# A nanobody against BamD, mutation by mutation

The nanobody studied here covers a largely helical surface, with a few adjoining loop residues, on outer membrane protein assembly factor BamD from unclassified Elusimicrobiota. Every structure and binding effect described is a computed prediction, not an experimental observation.

Target sequence: MTKYFLIVLALYGGCYYLWPHFSLYKGLALTKSRSGARWVPPMEYYIGVVYYQKEDYPRAQEAFTQLLAASPTGYYVPRALIYLSDAADRTRDWDVAKAAAARYVEEFPDGKEIELMRKRLEMLKYHHP

Starting nanobody: QVQLVESGGGSVQAGGSLRLSCVASGDTFSILAMGWFRQAPGKEREGVAALYPNLRIIYYADSVKGRFTVSLDNAKNTVYLQMNSLKPEDTALYYCAAATVVRYLSLRPEDFDYWGQGTQVTVSA

Here is the predicted structure of the unmutated complex.
């Protein structure tokens, strides 16, 4: 019994090392290929959030860009704009950072993060005209 | 399929202005990005500007920023490139391009799927 338990733990440990090869990037490629499907916006959003939490801001920016390019409206749009603006700023893509913030300020004036996004847009325009 | 037809090219003196037009036809619903590219003799094709309507972003090459303006007329499926303060180095064959898949914002030719025939712009000193 103990021997088989250790074997099972070793197999799970092996799968854990192989798990990094289960690429979120493959998931992002799948959402790109199926951009019309109803499940695509939530999947793109959460892939972007995972990359953002891992501080992989270029990949987070890519995920939110895919979402917003194909989906002009939707439940995830205001949150994706906030994430995209921040991720793009951190990758020094200031044109994208400004555009995402400006769109949020224009489209969501009653949004929860409106004052944050107004301030971010102002600072971005001042430092990166 | 998407078809792109450029027009508006010609000759102009340095400091002058031109406006290029690109009319899209065919499966225009699938277009997520449109761009302007140029190729001078002996040089590689380079990005000039890209328009992403859903993102509300217009992305310009540094060499043309402040001088060139892109606009879109959705009713006519036409994108415009207004070129002001033209310089002799702006002389090139100008191409319209479209993309049906957007992964990131780009001025690279390889990220665009469909191309027009090009329109010549010549700027004399």
């Amino acid at each position: 019994m103990t021997k088989y338990f250790l074997i099972v733990l070793a197999l799970y440990g092996g799968c854990y090392y192989l798990w990094p090869h289960f690429s979120l990037y493959k998931g992002l490629a799948l959402t790109k290929s199926r951009s019309g499907a109803r499940w695509v916006p939530p999947m793109e959003y959460y892939i972007g959030v995972v990359y953002y939490q891992k501080e992989d801001y270029p990949r987070a920016q890519e995920a939110f860009t895919q979402l917003l390019a194909a989906s002009p409206t939707g439940y995830y749009v205001p949150r994706a704009l906030i994430y995209l603006s921040d991720a793009a700023d951190r990758t020094r893509d200031w044109d994208v950072a400004k555009a995402a913030a400006a769109r949020y300020v224009e489209e969501f004036p009653d949004g929860k993060e409106i004052e944050l996004m107004r301030k971010r847009l102002e600072m971005l325009k001042y430092h990166h005209p | 399929q998407v078809q792109l037809v450029e027009s508006g090219g010609g000759s102009v003196q340095a400091g002058g202005s031109l406006r290029l037009s690109c009319v899209a036809s065919g499966d225009t619903f699938s277009i997520l990005a449109m761009g302007w590219f140029r190729q001078a003799p002996g040089k590689e094709r380079e990005g000039v500007a890209a328009l992403y309507p859903n993102l509300r972003i217009i992305y310009y090459a540094d060499s043309v920023k402040g001088r060139f303006t892109v606009s879109l007329d959705n009713a006519k499926n036409t994108v415009y490139l207004q070129m002001n303060s033209l310089k002799p180095e702006d002389t090139a064959l100008y191409y319209c391009a479209a993309a049906t898949v957007v992964r990131y914002l780009s001025l690279r030719p390889e990220d665009f799927d469909y191309w027009g025939q090009g329109t010549q712009v010549t700027v004399s000193a």

Residues are numbered sequentially along each chain, not by an antibody scheme. Each candidate is built on the running best and compared with it. The starting nanobody holds that role first, though it cannot be placed reliably on BamD.

## V102I

Q: What does V102I, adding one carbon in the binder's CDR3, do?

A: It scores below the starting design. Neither version has a dependable pose, so contacts cannot explain the difference.

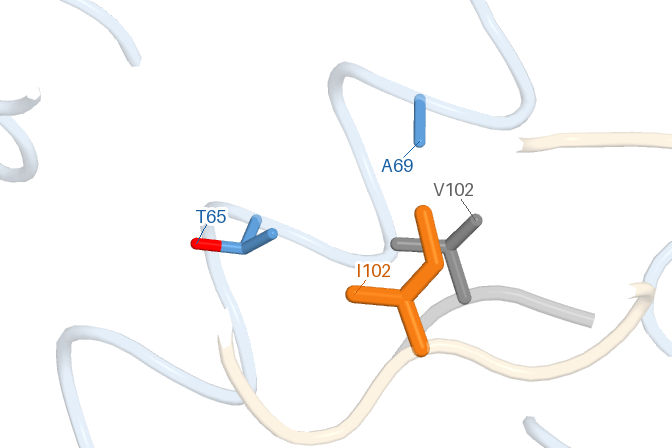
V102I near target T65 and A69, with the old side chain gray, the new one orange and target residues blue. The close-ups each come from a single predicted structure, whose polar contacts are dashed; the description keeps to bonds found in a majority of the models.

## L55I/R103K

Q: How does L55I/R103K fare, reshaping a hydrophobic CDR2 residue and exchanging one positive side chain for another in CDR3?

A: The pair is predicted to impair binding. Placement remains uncertain, and the two effects cannot be separated.

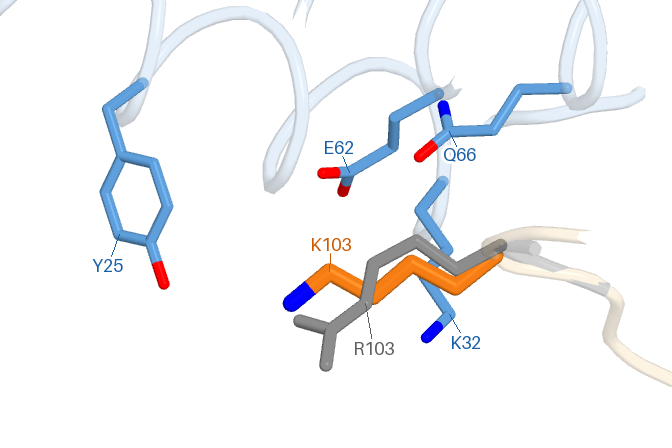
Binder R103K with target Y25, K32, E62 and Q66.

## L55E

Q: What if L55E puts a negative charge in place of the CDR2 leucine?

A: This candidate is expected to be a weaker binder. Losing hydrophobic surface could be the reason, but there are no trustworthy contacts to check that against.

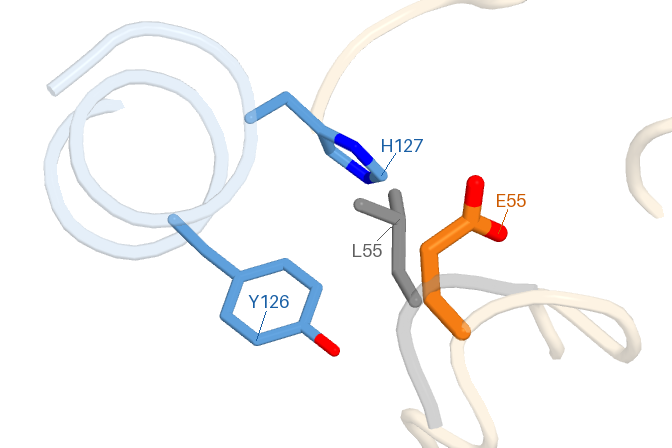
L55E near target Y126 and H127, with the old binder laid onto the new pose.

## R103N

Q: And R103N, which turns the CDR3 arginine into a short, neutral amide?

A: R103N is predicted to improve binding and becomes the running best. A confident pose emerges, with binder N103 hydrogen bonding to target E62 and resting against both E62 and Q66. Arginine might seem the natural partner for a glutamate, but a compact amide probably fits this spot more easily, and it brings no positive charge toward the target's nearby K32.

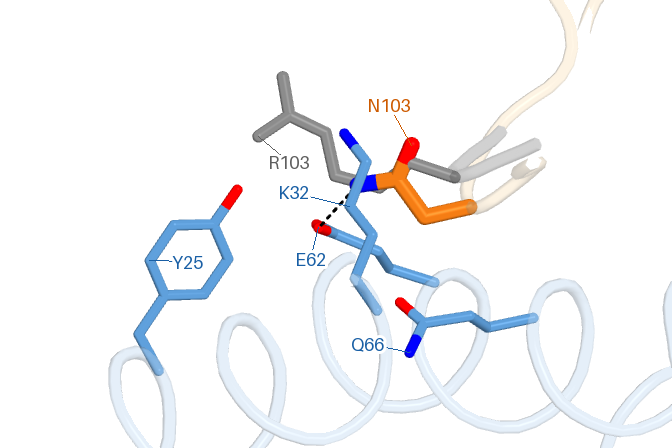
Binder R103N with target Y25, K32, E62 and Q66.

## Y59F/V102E

Q: What follows when Y59F/V102E removes a hydroxyl from CDR2 and adds an acid to CDR3?

A: The candidate scores far below the running best. Binder Y59 only grazes target D95 beforehand, while V102 sits against target A69; afterward the pose is uncertain. A carboxylate may be poorly suited beside alanine's methyl group, although either mutation could be responsible.

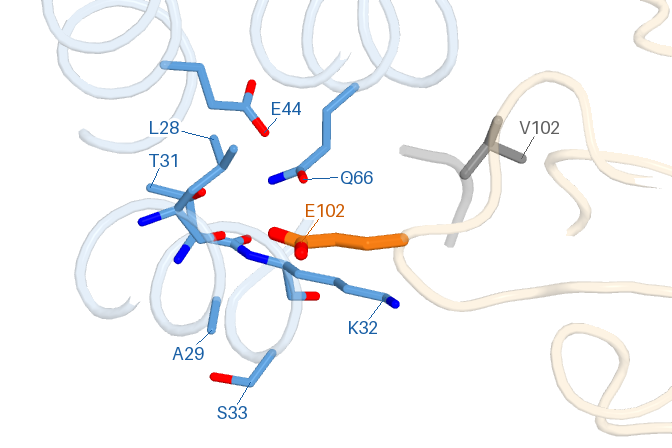
V102E laid onto the earlier pose, among target residues including K32, S33, E44 and Q66.

## R56K/N103F

Q: R56K/N103F keeps a positive charge in CDR2 and puts an aromatic ring in CDR3. What is the result?

A: It is predicted to be severely damaging, leaving no reliable placement. In the running best, binder R56 forms salt bridges with target E106 and E107, despite the like charge of the target's own R103 nearby. Lysine may span two acids less well, and phenylalanine cannot make binder N103's side-chain hydrogen bond to target E62. Either loss could matter.

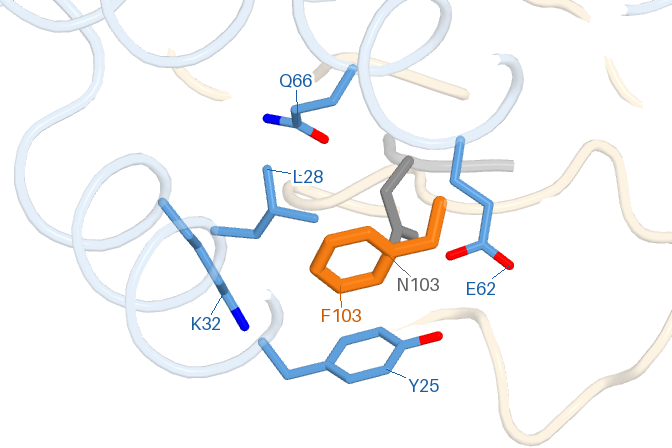
N103F with target Y25, L28, K32, E62 and Q66.

## R56Q/T100I

Q: Where does R56Q/T100I land, neutralizing that arginine and making a CDR3 threonine hydrophobic?

A: Far below the running best, and without a settled pose. Glutamine cannot reproduce the salt bridges to target E106 and E107, which is a plausible cost. Binder T100 has only a faint contact with target S35, but its replacement may also contribute.

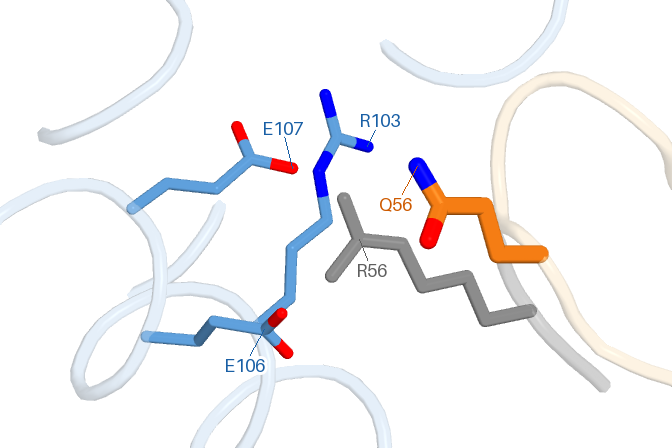
R56Q beside target R103, E106 and E107.

## L105I

Q: Does L105I, moving a side-chain branch in CDR3, make a difference?

A: It is predicted to be tolerated, scoring about level, and is not carried forward. Both isomers lie against target V96, suggesting that either shape serves. Binder Y104 gains packing and a hydrogen bond with target E62, without an evident net benefit.

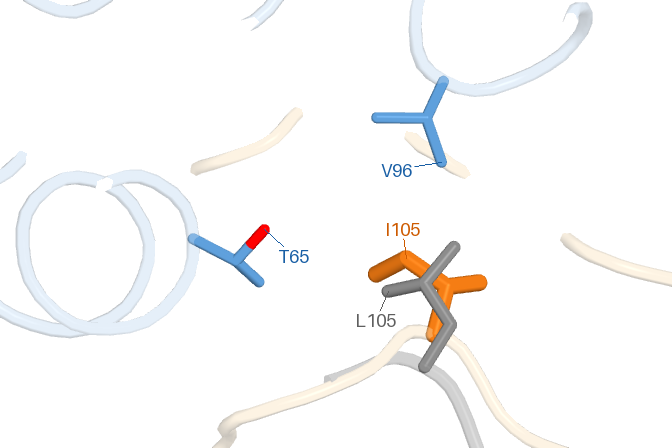
L105I with target T65 and V96.

## V102Y/Y104L

Q: What comes of V102Y/Y104L, which adds one ring to CDR3 and removes another?

A: A much weaker binder is expected. Beforehand, binder V102 meets target A69 and Y104 brushes target T65; afterward the nanobody cannot be located with confidence. Tyrosine may be too bulky at 102, though this pair does not isolate it.

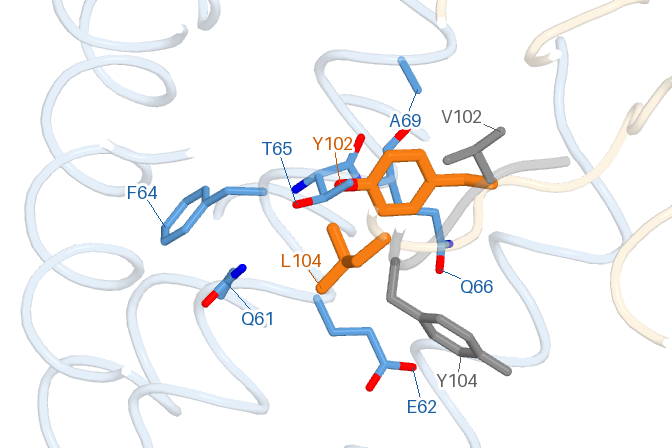
V102Y/Y104L laid onto the earlier pose, near target residues including E62, T65, Q66 and A69.

## V102P

Q: How does CDR3 respond to V102P alone?

A: Proline is predicted to impair binding greatly. Valine's contact with target A69 gives way to an uncertain pose. Proline restricts the backbone and lacks an amide hydrogen, so the loop's shape or hydrogen bonding probably suffers.

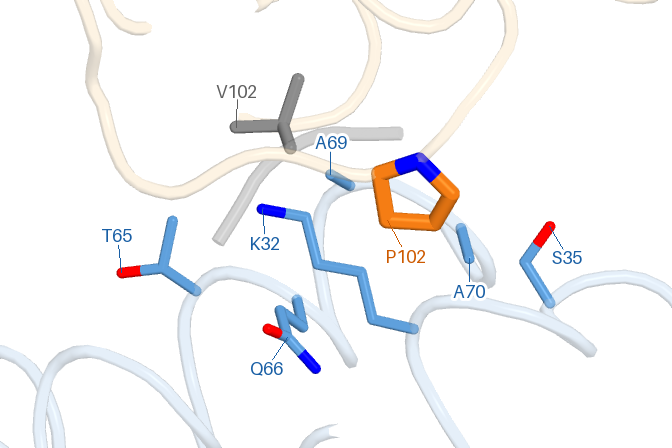
V102P with target K32, S35, T65, Q66, A69 and A70.

## N54R

Q: What about N54R, a longer, charged side chain in CDR2?

A: It scores far below the running best. Binder N54 hydrogen bonds to the backbone of target A69, nestles against A69 and P72, and has a backbone hydrogen bond with target R103. With arginine no dependable pose remains, suggesting that this niche needs asparagine's short reach.

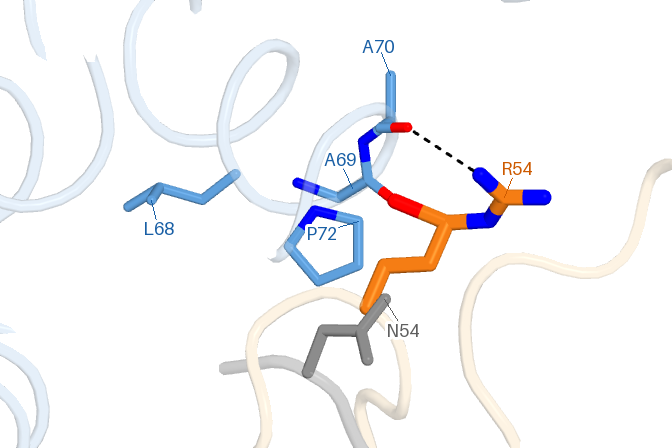
N54R beside target L68, A69, A70 and P72.

## L32A/V101S

Q: L32A/V101S trims hydrophobic side chains in CDR1 and CDR3. Which way does it go?

A: It is predicted to be highly advantageous, and both mutations join R103N in the running best. Binder A32 keeps leucine's contact with target A69 but gives up A70. Binder S101 still leans on target K32 and adds a backbone hydrogen bond to it. Next door, V102 trades its packing against target A69 for a backbone-to-backbone hydrogen bond with target Q66. Smaller side chains may let the CDR3 backbone settle closer, but neither mutation can be credited alone.

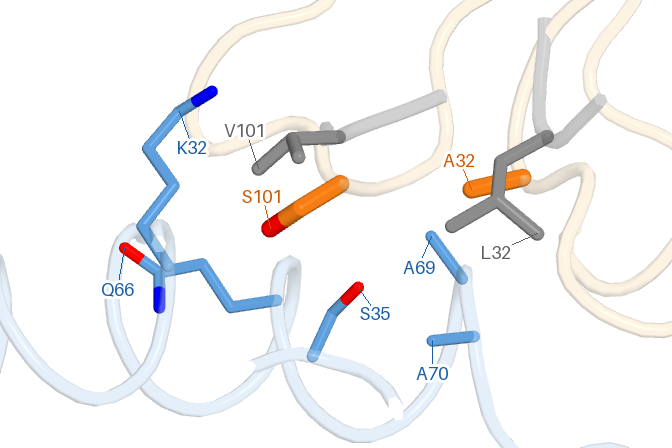
L32A/V101S with target K32, S35, Q66, A69 and A70.

## R56K/I57H

Q: What happens when R56K/I57H changes two CDR2 neighbors?

A: This candidate is expected to be a far weaker binder, and its placement is unclear. In the running best, binder R56 lies along target R103 and pairs with E106 and E107, while binder I57 covers target V96 and A99. Lysine may weaken the charge pairing, and the more polar histidine may suit that hydrophobic patch poorly.

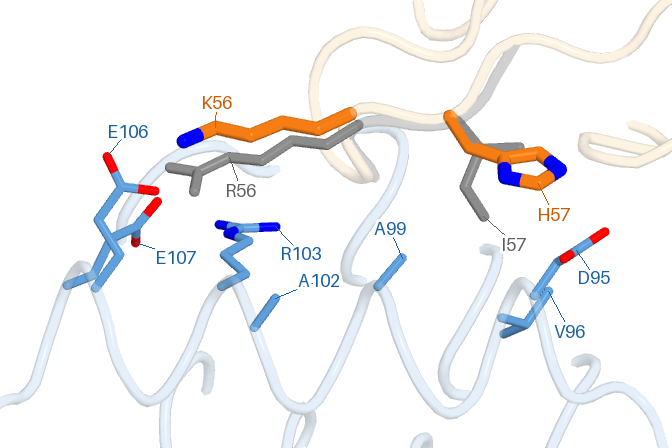
R56K/I57H laid onto the earlier pose, near target residues including V96, A99, R103, E106 and E107.

## Y59G/S101G

Q: And if Y59G/S101G removes a side chain from both CDR2 and CDR3?

A: The pair is predicted to be very damaging. Beforehand, binder Y59 skims target D93, D95 and V96, and S101 has its packing and backbone bond with target K32; afterward no pose is convincing. Glycine can still make backbone bonds, so added flexibility or lost packing is a likelier cause.

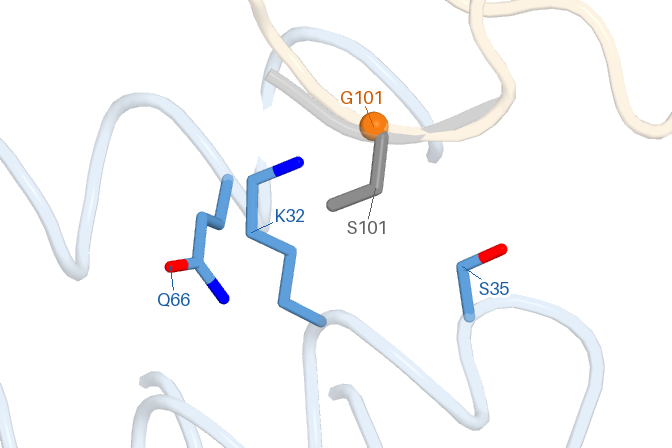
S101G laid onto the earlier pose, with target K32, S35 and Q66.

## V102L/L105M

Q: How does V102L/L105M do, with two longer hydrophobic side chains in CDR3?

A: It scores far below the running best and has no firm placement. The original V102 bonds to target Q66 through its backbone, and binder L105 only just reaches target T65 and V96. Those contacts do not readily explain the drop, though valine's branching may help shape the loop.

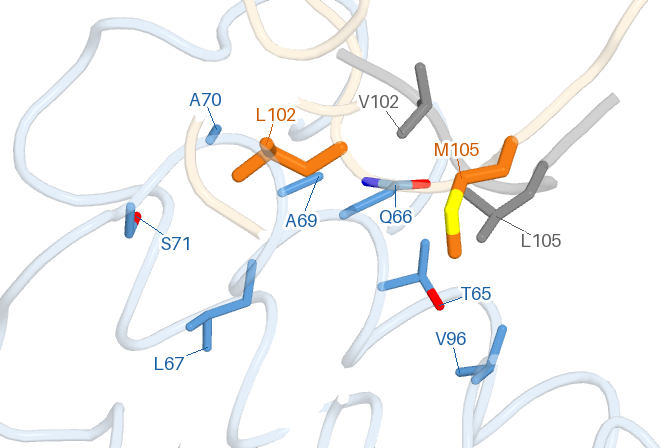
V102L/L105M laid onto the earlier pose, near target residues including T65, Q66, A69 and V96.

## A32T/Y104R

Q: What does A32T/Y104R bring, enlarging a CDR1 residue and adding a positive charge to CDR3?

A: It is predicted to impair binding, despite several new contacts. Binder T32 reaches target A70 as well as A69, R104 makes a salt bridge with target E62 where tyrosine has no consistent partner, and binder R56 gains packing against target E107. The contacts do not explain the result; crowding or the cost of burying polar groups might outweigh them.

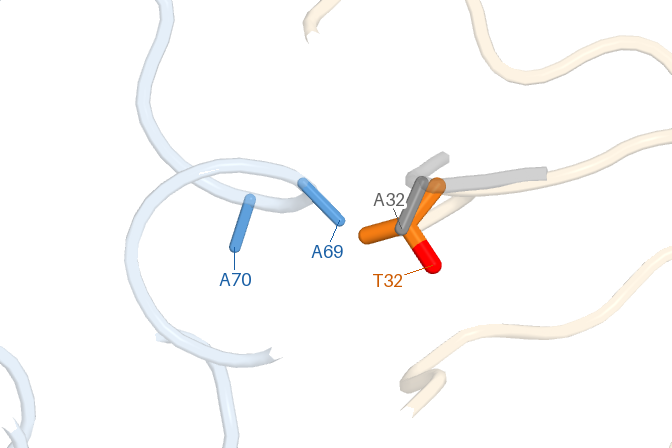
A32T beside target A69 and A70.

## I57L/Y104K

Q: What does I57L/Y104K bring, moving a branch in CDR2 and adding a positive charge to CDR3?

A: It scores above the running best and takes its place. Binder L57 keeps isoleucine's contacts with target V96 and A99 and extends to D95. Binder K104 lightly touches target E62 and T65, whereas tyrosine makes no lasting contact. Leucine may fit the patch better, and lysine may offer loose attraction to E62, but their shares are unknown.

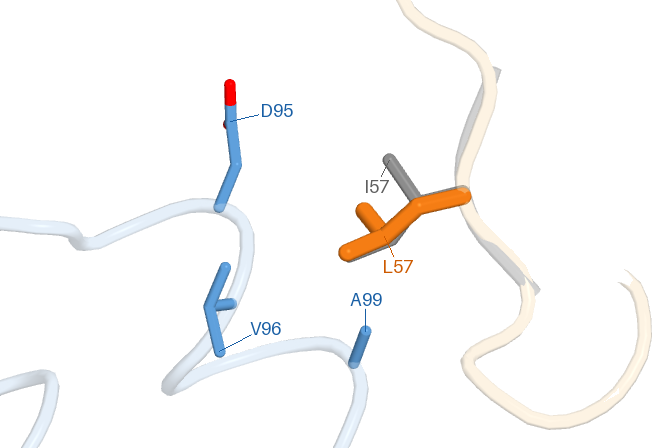
I57L with target D95, V96 and A99.

## Y59S

Q: What is the effect of Y59S, which keeps a hydroxyl in CDR2 but removes the ring?

A: It is predicted to be strongly damaging and is not kept. Binder Y59 has no persistent target contact at this stage, yet with serine the pose becomes uncertain. Interface contacts cannot account for this; the ring may instead support the nanobody's own loops.

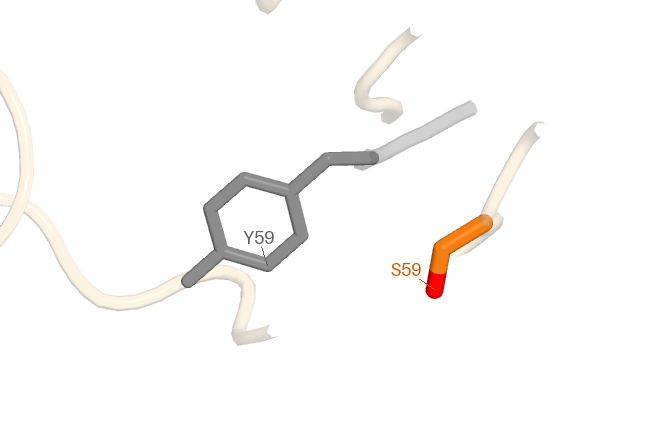
Y59S, with no target residue close enough to be drawn.

## The overall best and what BamD wants

The overall best carries L32A/I57L/V101S/R103N/Y104K. It scores far above the starting design and has a confidently predicted interface.

Final sequence: QVQLVESGGGSVQAGGSLRLSCVASGDTFSIAAMGWFRQAPGKEREGVAALYPNLRLIYYADSVKGRFTVSLDNAKNTVYLQMNSLKPEDTALYYCAAATSVNKLSLRPEDFDYWGQGTQVTVSA

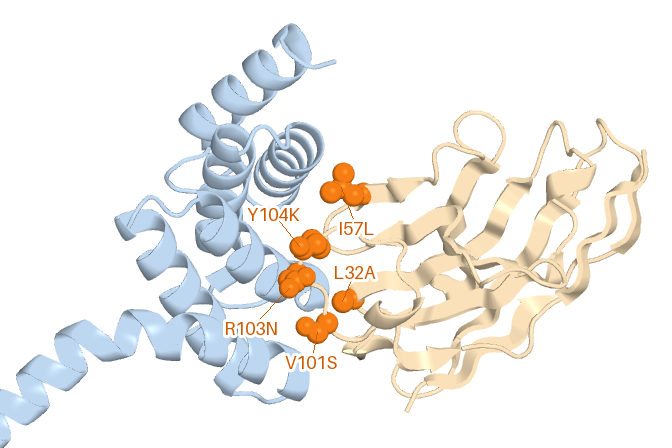
The whole final complex, with the target pale blue, the binder pale orange and the side chains of L32A/I57L/V101S/R103N/Y104K as orange spheres.

In CDR2, the predictions favor closely matched side chains. A short amide at binder 54 bonds to the backbone of target A69, leucine at 55 covers target L68 and A69, arginine at 56 pairs with target E106 and E107, and an aliphatic residue at 57 lies over target V96 and A99.

In CDR1 and CDR3, they favor compact residues and backbone hydrogen bonds. Binder A32 rests on target A69, while T100, S101 and V102 bond to target S35, K32 and Q66, respectively. The short, neutral N103 fits among target K32, E62 and Q66, though its earlier hydrogen bond is absent from the final model. Lysine at binder 104 is favored only as tested, alongside L57.

The predictions argue against replacing binder N54, R56 or V102, or adding bulk at 32 or 103, with the caution that much of this evidence comes from paired mutations. They also favor keeping binder Y59, however little of the target it touches.